# Tuning a nanobody against a phage DUF5675 protein

A phenylalanine, the very last residue of the chain, marks the binding site on this DUF5675 domain-containing protein from an unclassified Caudoviricetes phage. The site also includes a tyrosine and a proline in a loop, and several leucines on strands.

Target sequence: MSSNPIVYLDRYPSTDQGTLGRLTLPNGVELATIELPDRDNKPRVSRILAGRYRCTKWSSKKFGNVWILHDTKGRSYILIHKGNVAGDTALGFKTHSAGCILVGLKAGLIWGQLAVTNSGSALRKCHEALDEYDEFYIQIEDF

Starting nanobody (VHH): QVQLQESGGGLVQAGGSLRLSCAASGNIFGFYLMGWYRQAPGKEREFVAAITLGGDTKYADSVKGRFTISRDNAKNTVYLQMNSLKPEDTAVYYCASIAFGYWGQGTQVTVSS

Here is the predicted structure of the unmutated complex.
Amino acid sequence: MSSNPIVYLDRYPSTDQGTLGRLTLPNGVELATIELPDRDNKPRVSRILAGRYRCTKWSSKKFGNVWILHDTKGRSYILIHKGNVAGDTALGFKTHSAGCILVGLKAGLIWGQLAVTNSGSALRKCHEALDEYDEFYIQIEDF
Amino acid sequence: QVQLQESGGGLVQAGGSLRLSCAASGNIFGFYLMGWYRQAPGKEREFVAAITLGGDTKYADSVKGRFTISRDNAKNTVYLQMNSLKPEDTAVYYCASIAFGYWGQGTQVTVSS
């Protein structure tokens, strides 16, 4: 009998400019996400594998108060944090992610590239929905 | 950034067929995941089908085997071929740029028994 909430991440198809997704918070708020393209779980260049991950609070100087995913199979320091783009840099696209999940209010274009926008506001909505929990799960599903 | 125009709706007898079209214009990345949703009176809008730029497809269980989504990338047009139509398929059908949240105006499909 678990009371830990589940955050749902429903991915759209991977592209070289990133993987857009829909994030559903426990309070029913829906946000947009972007992650790196599917590159077979390779560190620093790929989105992580689909699945269910335990999440806890994490603080760092760079990102402030955010969340870390645990047991990310061959990956480390996978966070949910703010940022706008997550493209394949070997193909000349920009990225704010080395594997982390970036949140925004909606999908859009920045510099002509797939992006999420209003990432700071989206992170605040994550805090509103998630700060009361010491632990939650994120369920990540591929399209 | 993306403009969507549906066509092809109408009245058809049960067991019949219709083909819907959706002409898209605007940013090509808004075209990378296109789909169809429908809304019957008094019901919430529901997913019908989706297609990626590369041609991969996904369907709602209620339409699998009867509906086929396709696209012509040269014309920036997405199609929904609807076969073996049933009265419960009666709805307004909307074309969507799914990841970006853009919608067309909708086209009415009415299936008479």

Residues are numbered sequentially along each chain, without an antibody numbering scheme. Every structure here, and every gain, loss or tie, was computed rather than measured. Each variant carried one mutation and was compared with the baseline, the best design up to that point.

## Gly101 to Asp

The binder's Gly101, in CDR3, had no stable contact with the target. With Asp in its place, binding was predicted to be better, and this variant became the baseline.

Asp101 made no stable contact either, and the neighbouring Phe100 lost touch with the target's Leu109. The contacts did not explain the gain, though replacing a flexible glycine may have steadied the loop.

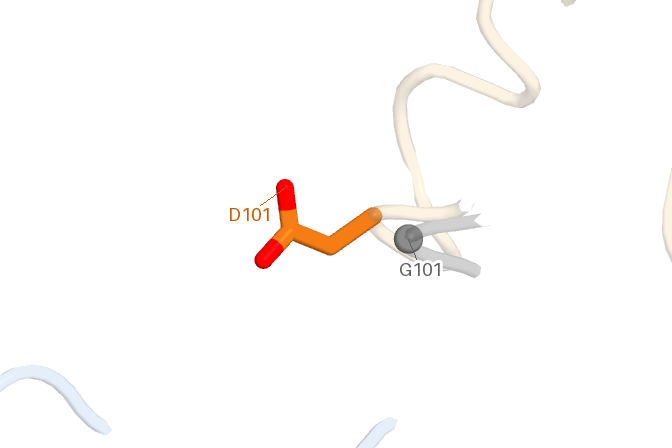
Gly101 to Asp, with the old residue gray and the new one orange; target residues, blue in the close-ups, are too distant to appear here. Only one of the repeated predictions is pictured each time, with dashes for its possible hydrogen bonds; only those that persist from model to model count as bonds in the text.

## Leu33 to Lys

Leu33, in the binder's CDR1, rested against the target's Tyr12, Pro13 and Phe143. Lysine here worsened predicted binding sharply, and Leu33 stayed.

The variant could not be placed on the target with confidence, so its contacts were unknown. A charged, flexible side chain was probably a poor substitute for leucine among these largely nonpolar rings.

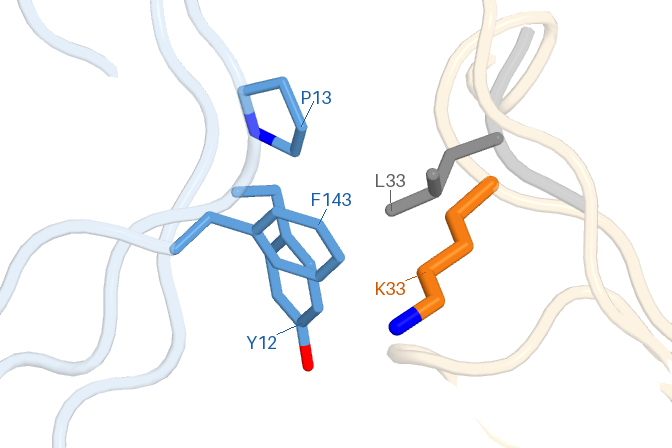
Leu33 to Lys, with the target's Tyr12, Pro13 and Phe143.

## Phe29 to Leu

In the baseline, Phe29 of CDR1 only grazed the target's Gln17, Leu109, Gly112 and Leu114. Predicted affinity following the change to Leu turned out about the same, so the mutation was not adopted.

Leu29 settled against Leu109 and Leu114. Closer packing by a smaller side chain may have roughly offset the loss of the ring's broad, glancing contact.

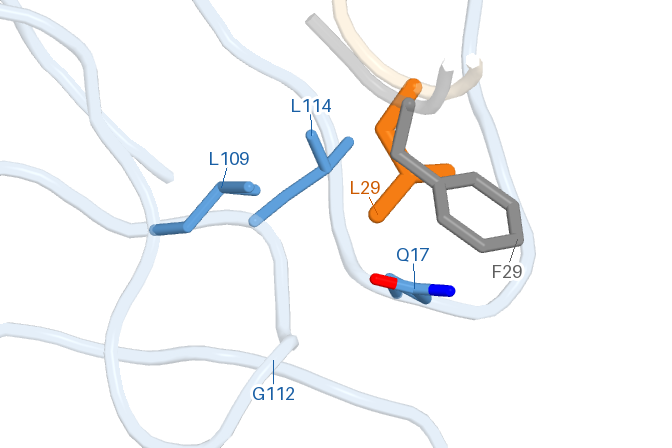
Phe29 to Leu, with the target's Gln17, Leu109, Gly112 and Leu114.

## Tyr32 to Trp

Tyr32, also in CDR1, lay against the target's Thr15, Leu20 and Leu114. Once Trp was introduced, the nanobody became a much weaker binder in the prediction, and Tyr32 was retained.

Trp32 still reached Thr15 and Leu114 but no longer Leu20, and the binder's Phe100 lost Leu20 as well. The larger ring system probably did not fit the space and disturbed the packing around it.

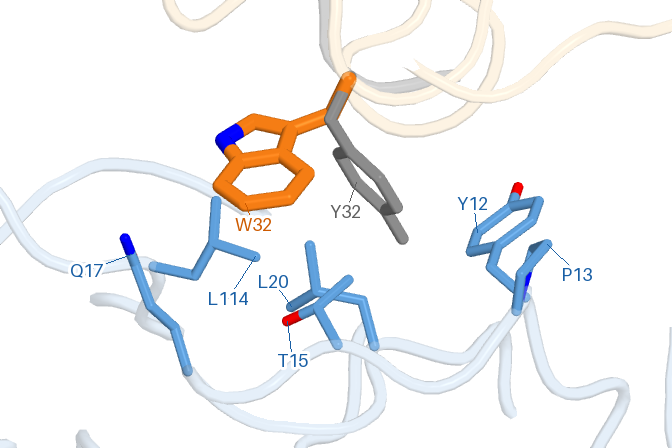
Tyr32 to Trp, with target residues including Thr15, Leu20 and Leu114.

## Phe31 to Leu

Phe31 of CDR1 had no lasting contact with the target. With Leu there, binding was expected to be comparable, and the baseline did not change.

Leu31 was equally uninvolved. Swapping hydrophobic residues outside the contact surface apparently mattered little, even in a loop that otherwise engaged the target.

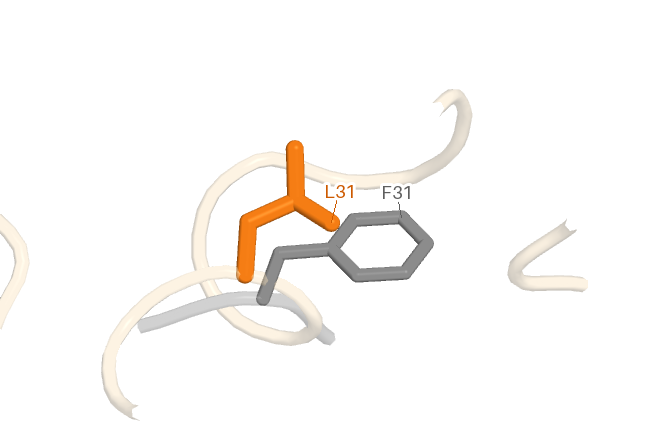
Phe31 to Leu, with no target residue near enough to draw.

## Asn27 to Gly

Asn27, early in CDR1, leaned on the target's Leu109. Glycine at this position worsened computed binding greatly and was rejected.

Gly27 had no stable target contact, and the binder's Ala50, in CDR2, lost its contact with Phe143. Removing the side chain gave up packing on Leu109 and may also have loosened the loop. Even a polar residue can be useful beside a leucine.

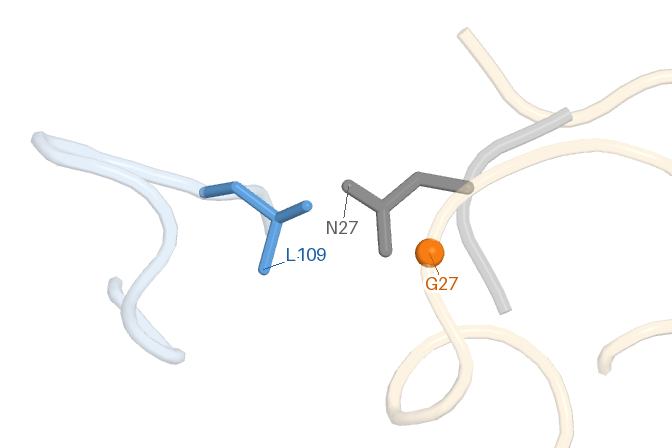
Asn27 to Gly, with the target's Leu109.

## Ile98 to Leu

Ile98, in CDR3, sat against the target's Tyr12. Modelled affinity following the change to Leu turned out far lower, so Ile98 remained.

Residue 98 now formed a backbone hydrogen bond to Tyr12 in place of the packing contact. Elsewhere, the binder's Ala50 lost Phe143 and its Phe100 lost Leu20. Isoleucine branches closer to the backbone than leucine does, and that shape probably helped seat CDR3. The new hydrogen bond evidently did not compensate.

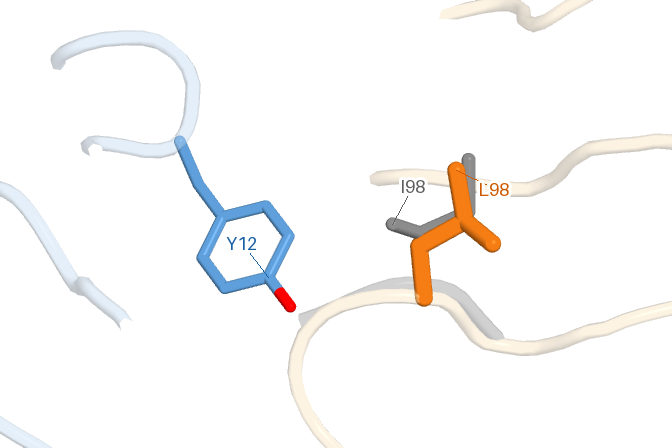
Ile98 to Leu, with the target's Tyr12.

## Lys58 to Ile

Lys58, in CDR2, lay against the target's Phe143. Once Ile was introduced, the nanobody became a far weaker predicted binder, and the lysine was kept.

No reliable pose emerged, leaving the cause uncertain. Lysine's long carbon chain can lie along an aromatic ring, while its charge may favor the ring face or the free carboxylate at a chain's end. Shorter, uncharged isoleucine would offer neither that reach nor that attraction.

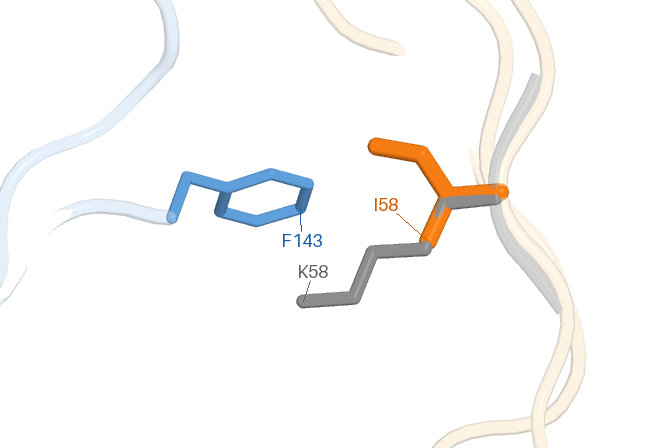
Lys58 to Ile, with the variant laid onto the earlier design's pose beside the target's Phe143.

## Ala99 to Val

Ala99 of CDR3 touched the target's Tyr12 and Leu20. If it was changed to Val, binding was predicted to be poorer, so alanine stayed.

Val99 kept the same partners, but the binder's Ile98 lost Tyr12 and its Ala50 lost Phe143. The extra methyl groups seemed to push other residues off the target without finding a new partner of their own.

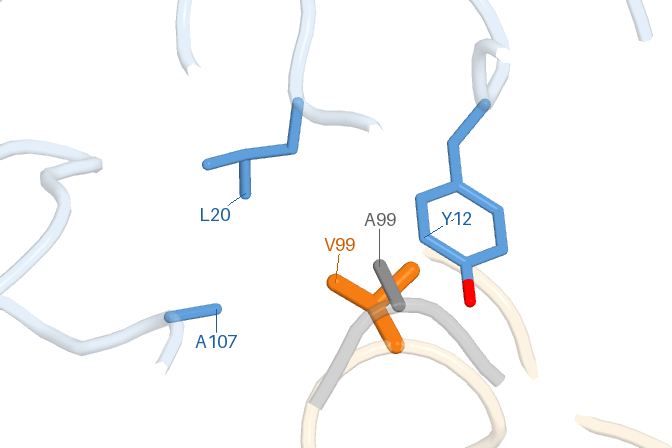
Ala99 to Val, with the target's Tyr12, Leu20 and Ala107.

## Leu33 to Met

The binder's Leu33 still met Tyr12, Pro13 and Phe143 on the target. Methionine in its place worsened predicted binding severely and was not carried forward.

Met33 touched the same residues, and the binder's Tyr32 gained a hydrogen bond to the backbone of Pro13, but Ala50 lost Phe143. Methionine, like lysine, is unbranched and flexible. Its result suggested that this spot needed leucine's shape as well as its nonpolar character.

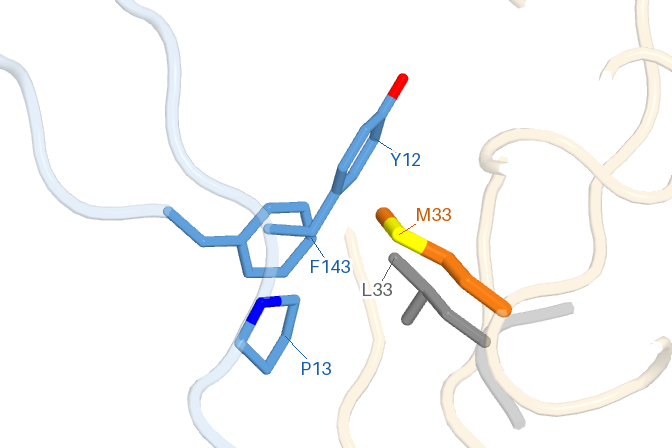
Leu33 to Met, with the target's Tyr12, Pro13 and Phe143.

## Leu33 to Val

Valine was next to replace Leu33 against the target's Tyr12, Pro13 and Phe143. Computed affinity following this mutation turned out lower, though by less than with Lys or Met, and Leu33 again remained.

Val33 kept leucine's partners and the binder's Tyr32 picked up Tyr12, while Ala50 once more lost Phe143. Taken together, the substitutions suggested a preference for a branched, nonpolar side chain, with valine too short to fill the space as well as leucine.

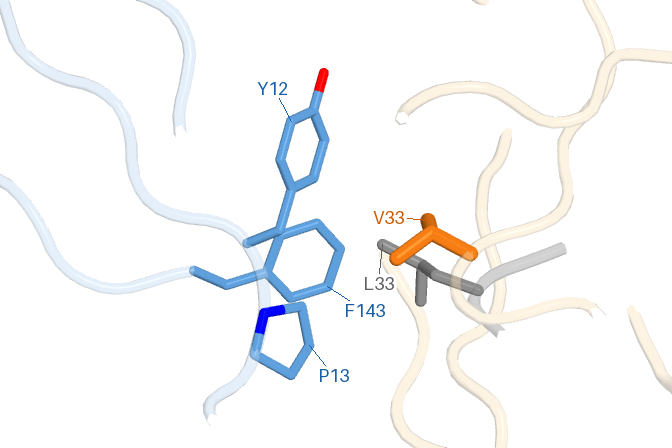
Leu33 to Val, with the target's Tyr12, Pro13 and Phe143.

## Gly30 to Leu

Gly30, in CDR1, made only marginal contact with the target's Leu109. Once Leu was introduced, the nanobody was predicted to be a tighter binder. This variant, carrying Asp101 and Leu30, became the baseline.

Leu30 packed against Leu109. Adding a side chain where there had been none probably covered exposed hydrophobic surface, and no other contact was lost in exchange.

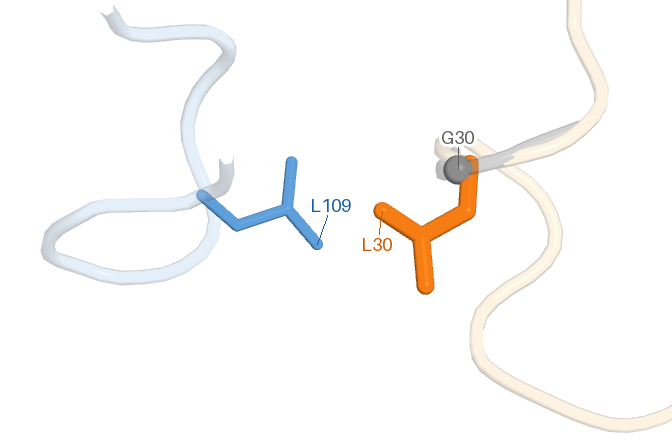
Gly30 to Leu, with the target's Leu109.

## Thr52 to Ser

Thr52, in CDR2, rested on the target's Pro13. With Ser there, binding was expected to be poorer, and threonine was retained.

Ser52 made no stable contact. Serine keeps threonine's hydroxyl but lacks its methyl group, so that small nonpolar group was probably what held the contact with the proline ring.

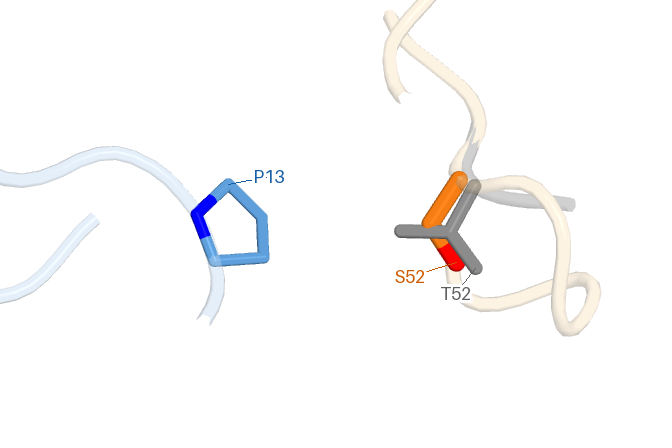
Thr52 to Ser, with the target's Pro13.

## Leu30 to Val

The binder's newly installed Leu30 lay against the target's Leu109. Shortening it to Val left predicted binding essentially alone, and the baseline kept Leu30.

Val30 also packed against Leu109. Unlike position 33, this position seemed to need some hydrophobic bulk without being particular about its length.

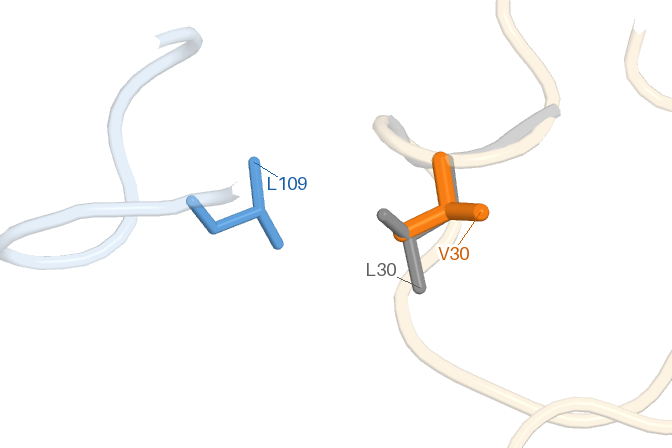
Leu30 to Val, with the target's Leu109.

## Ala50 to Lys

Ala50 of CDR2 touched the target's Phe143. Predicted affinity following the change to Lys turned out lower, so Ala50 stayed.

Lys50 still reached Phe143, and the binder's Tyr32 gained contact with Pro13. However, Lys58 lost Phe143 and Thr52 lost Pro13. The long side chain probably crowded out the existing lysine, perhaps with some repulsion between their like charges.

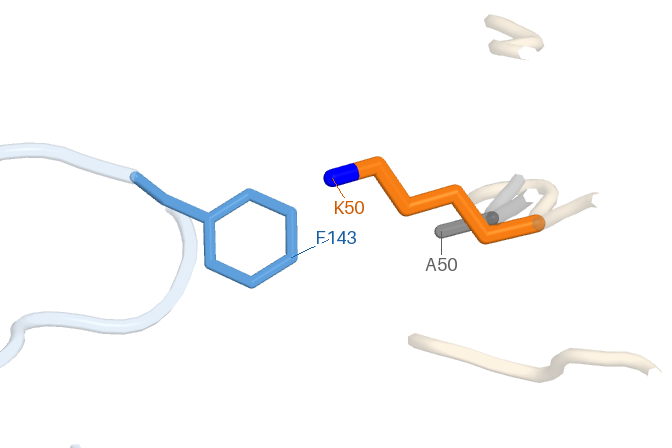
Ala50 to Lys, with the target's Phe143.

## Phe100 to Leu

Phe100, in CDR3, covered the target's Leu20, Ala107, Gly108 and Leu114. Once Leu was introduced, the modelled binder was neither appreciably tighter nor weaker, and Phe100 was kept.

Leu100 held on to Leu20, Ala107 and Gly108 but fell short of Leu114. These strand residues apparently accepted a sizeable hydrophobic side chain whether or not it was aromatic.

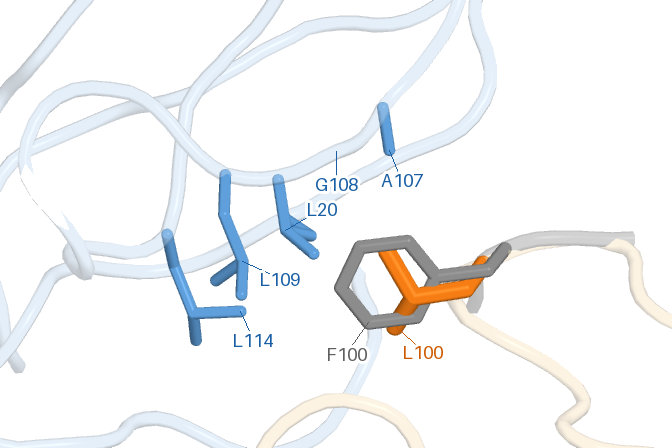
Phe100 to Leu, with the target's Leu20, Ala107, Gly108, Leu109 and Leu114.

## Ala99 to Val, revisited

In the baseline containing Leu30, the binder's Ala99 touched only Tyr12 on the target. With Val substituted, binding was again predicted to be poorer, and the mutation was set aside.

Val99 reached Leu20 as well as Tyr12, but the binder's Leu33 and Ile98 both lost Tyr12, and Ala50 lost Phe143. Similar disruption in both backgrounds supported the idea that this position had little room to spare.

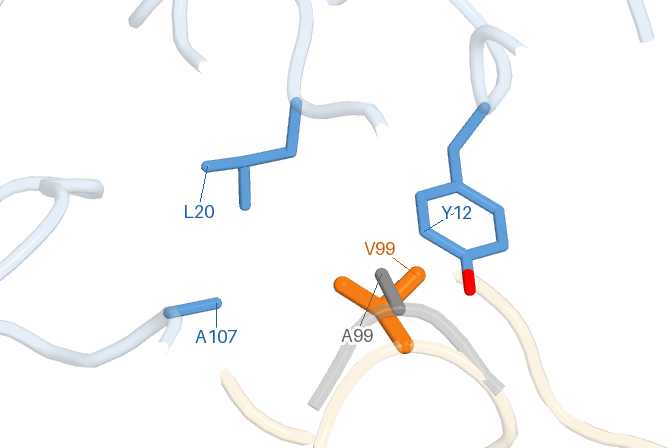
Ala99 to Val in the Leu30 background, with the target's Tyr12, Leu20 and Ala107.

## Phe29 to Leu, revisited

Phe29, now next to Leu30 in CDR1, still only brushed the target's Gln17, Leu109, Gly112 and Leu114. This time Leu improved predicted binding, and the variant became the baseline.

Leu29 packed against Leu109, joining the binder's Asn27 and Leu30. The same mutation had been neutral when residue 30 was glycine, so the adjacent leucines may have fitted around Leu109 better as a pair. A neutral mutation can be worth retesting after its neighbours change.

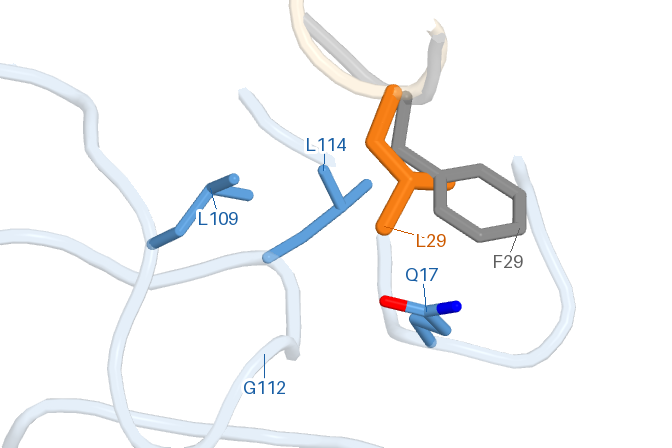
Phe29 to Leu in the Leu30 background, with the target's Gln17, Leu109, Gly112 and Leu114.

## The resulting design

The best design combined Gly101 to Asp, Gly30 to Leu and Phe29 to Leu. It was predicted to bind far better than the starting nanobody, and its interface was modelled with confidence.

Final sequence: QVQLQESGGGLVQAGGSLRLSCAASGNILLFYLMGWYRQAPGKEREFVAAITLGGDTKYADSVKGRFTISRDNAKNTVYLQMNSLKPEDTAVYYCASIAFDYWGQGTQVTVSS

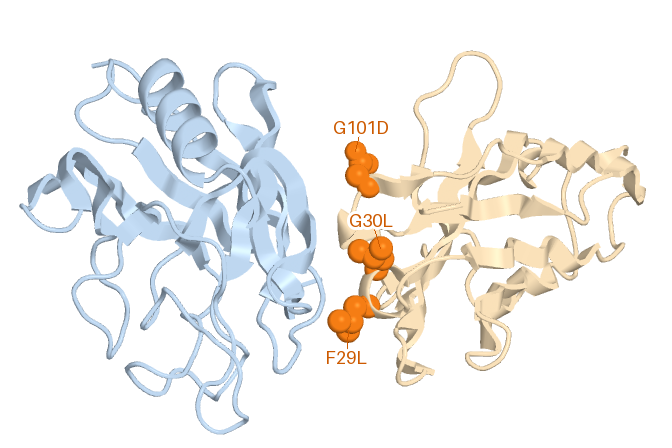
The whole final complex, with the target pale blue, the binder pale orange and the side chains that differ from the start as orange spheres.

## What this target wants from a binder

Around the target's Tyr12, Pro13 and Phe143, the predictions favored a precise fit. The binder's Leu33 spanned this patch, Ile98 and a small Ala99 met Tyr12, and Thr52 rested on Pro13. Phe143 was best served by a small Ala50 alongside the long, charged Lys58.

Across the target's strands, the predictions favored hydrophobic cover. Tyr32 suited Leu20 and Leu114, together with the loop residue Thr15, while either Phe or Leu at binder position 100 covered Leu20, Ala107 and Gly108. The target's Leu109 offered room for improvement and was best met by Asn27, Leu29 and a branched hydrophobic residue at position 30. Away from direct contact, Asp was preferred to Gly at 101, and position 31 accepted Phe or Leu.

The predictions argued against enlarging binder residues 32, 50 or 99, trimming 27 or 52, and replacing Lys58 with Ile. They also disfavored seemingly conservative swaps at Leu33 and Ile98, where shape appeared to matter as much as hydrophobicity.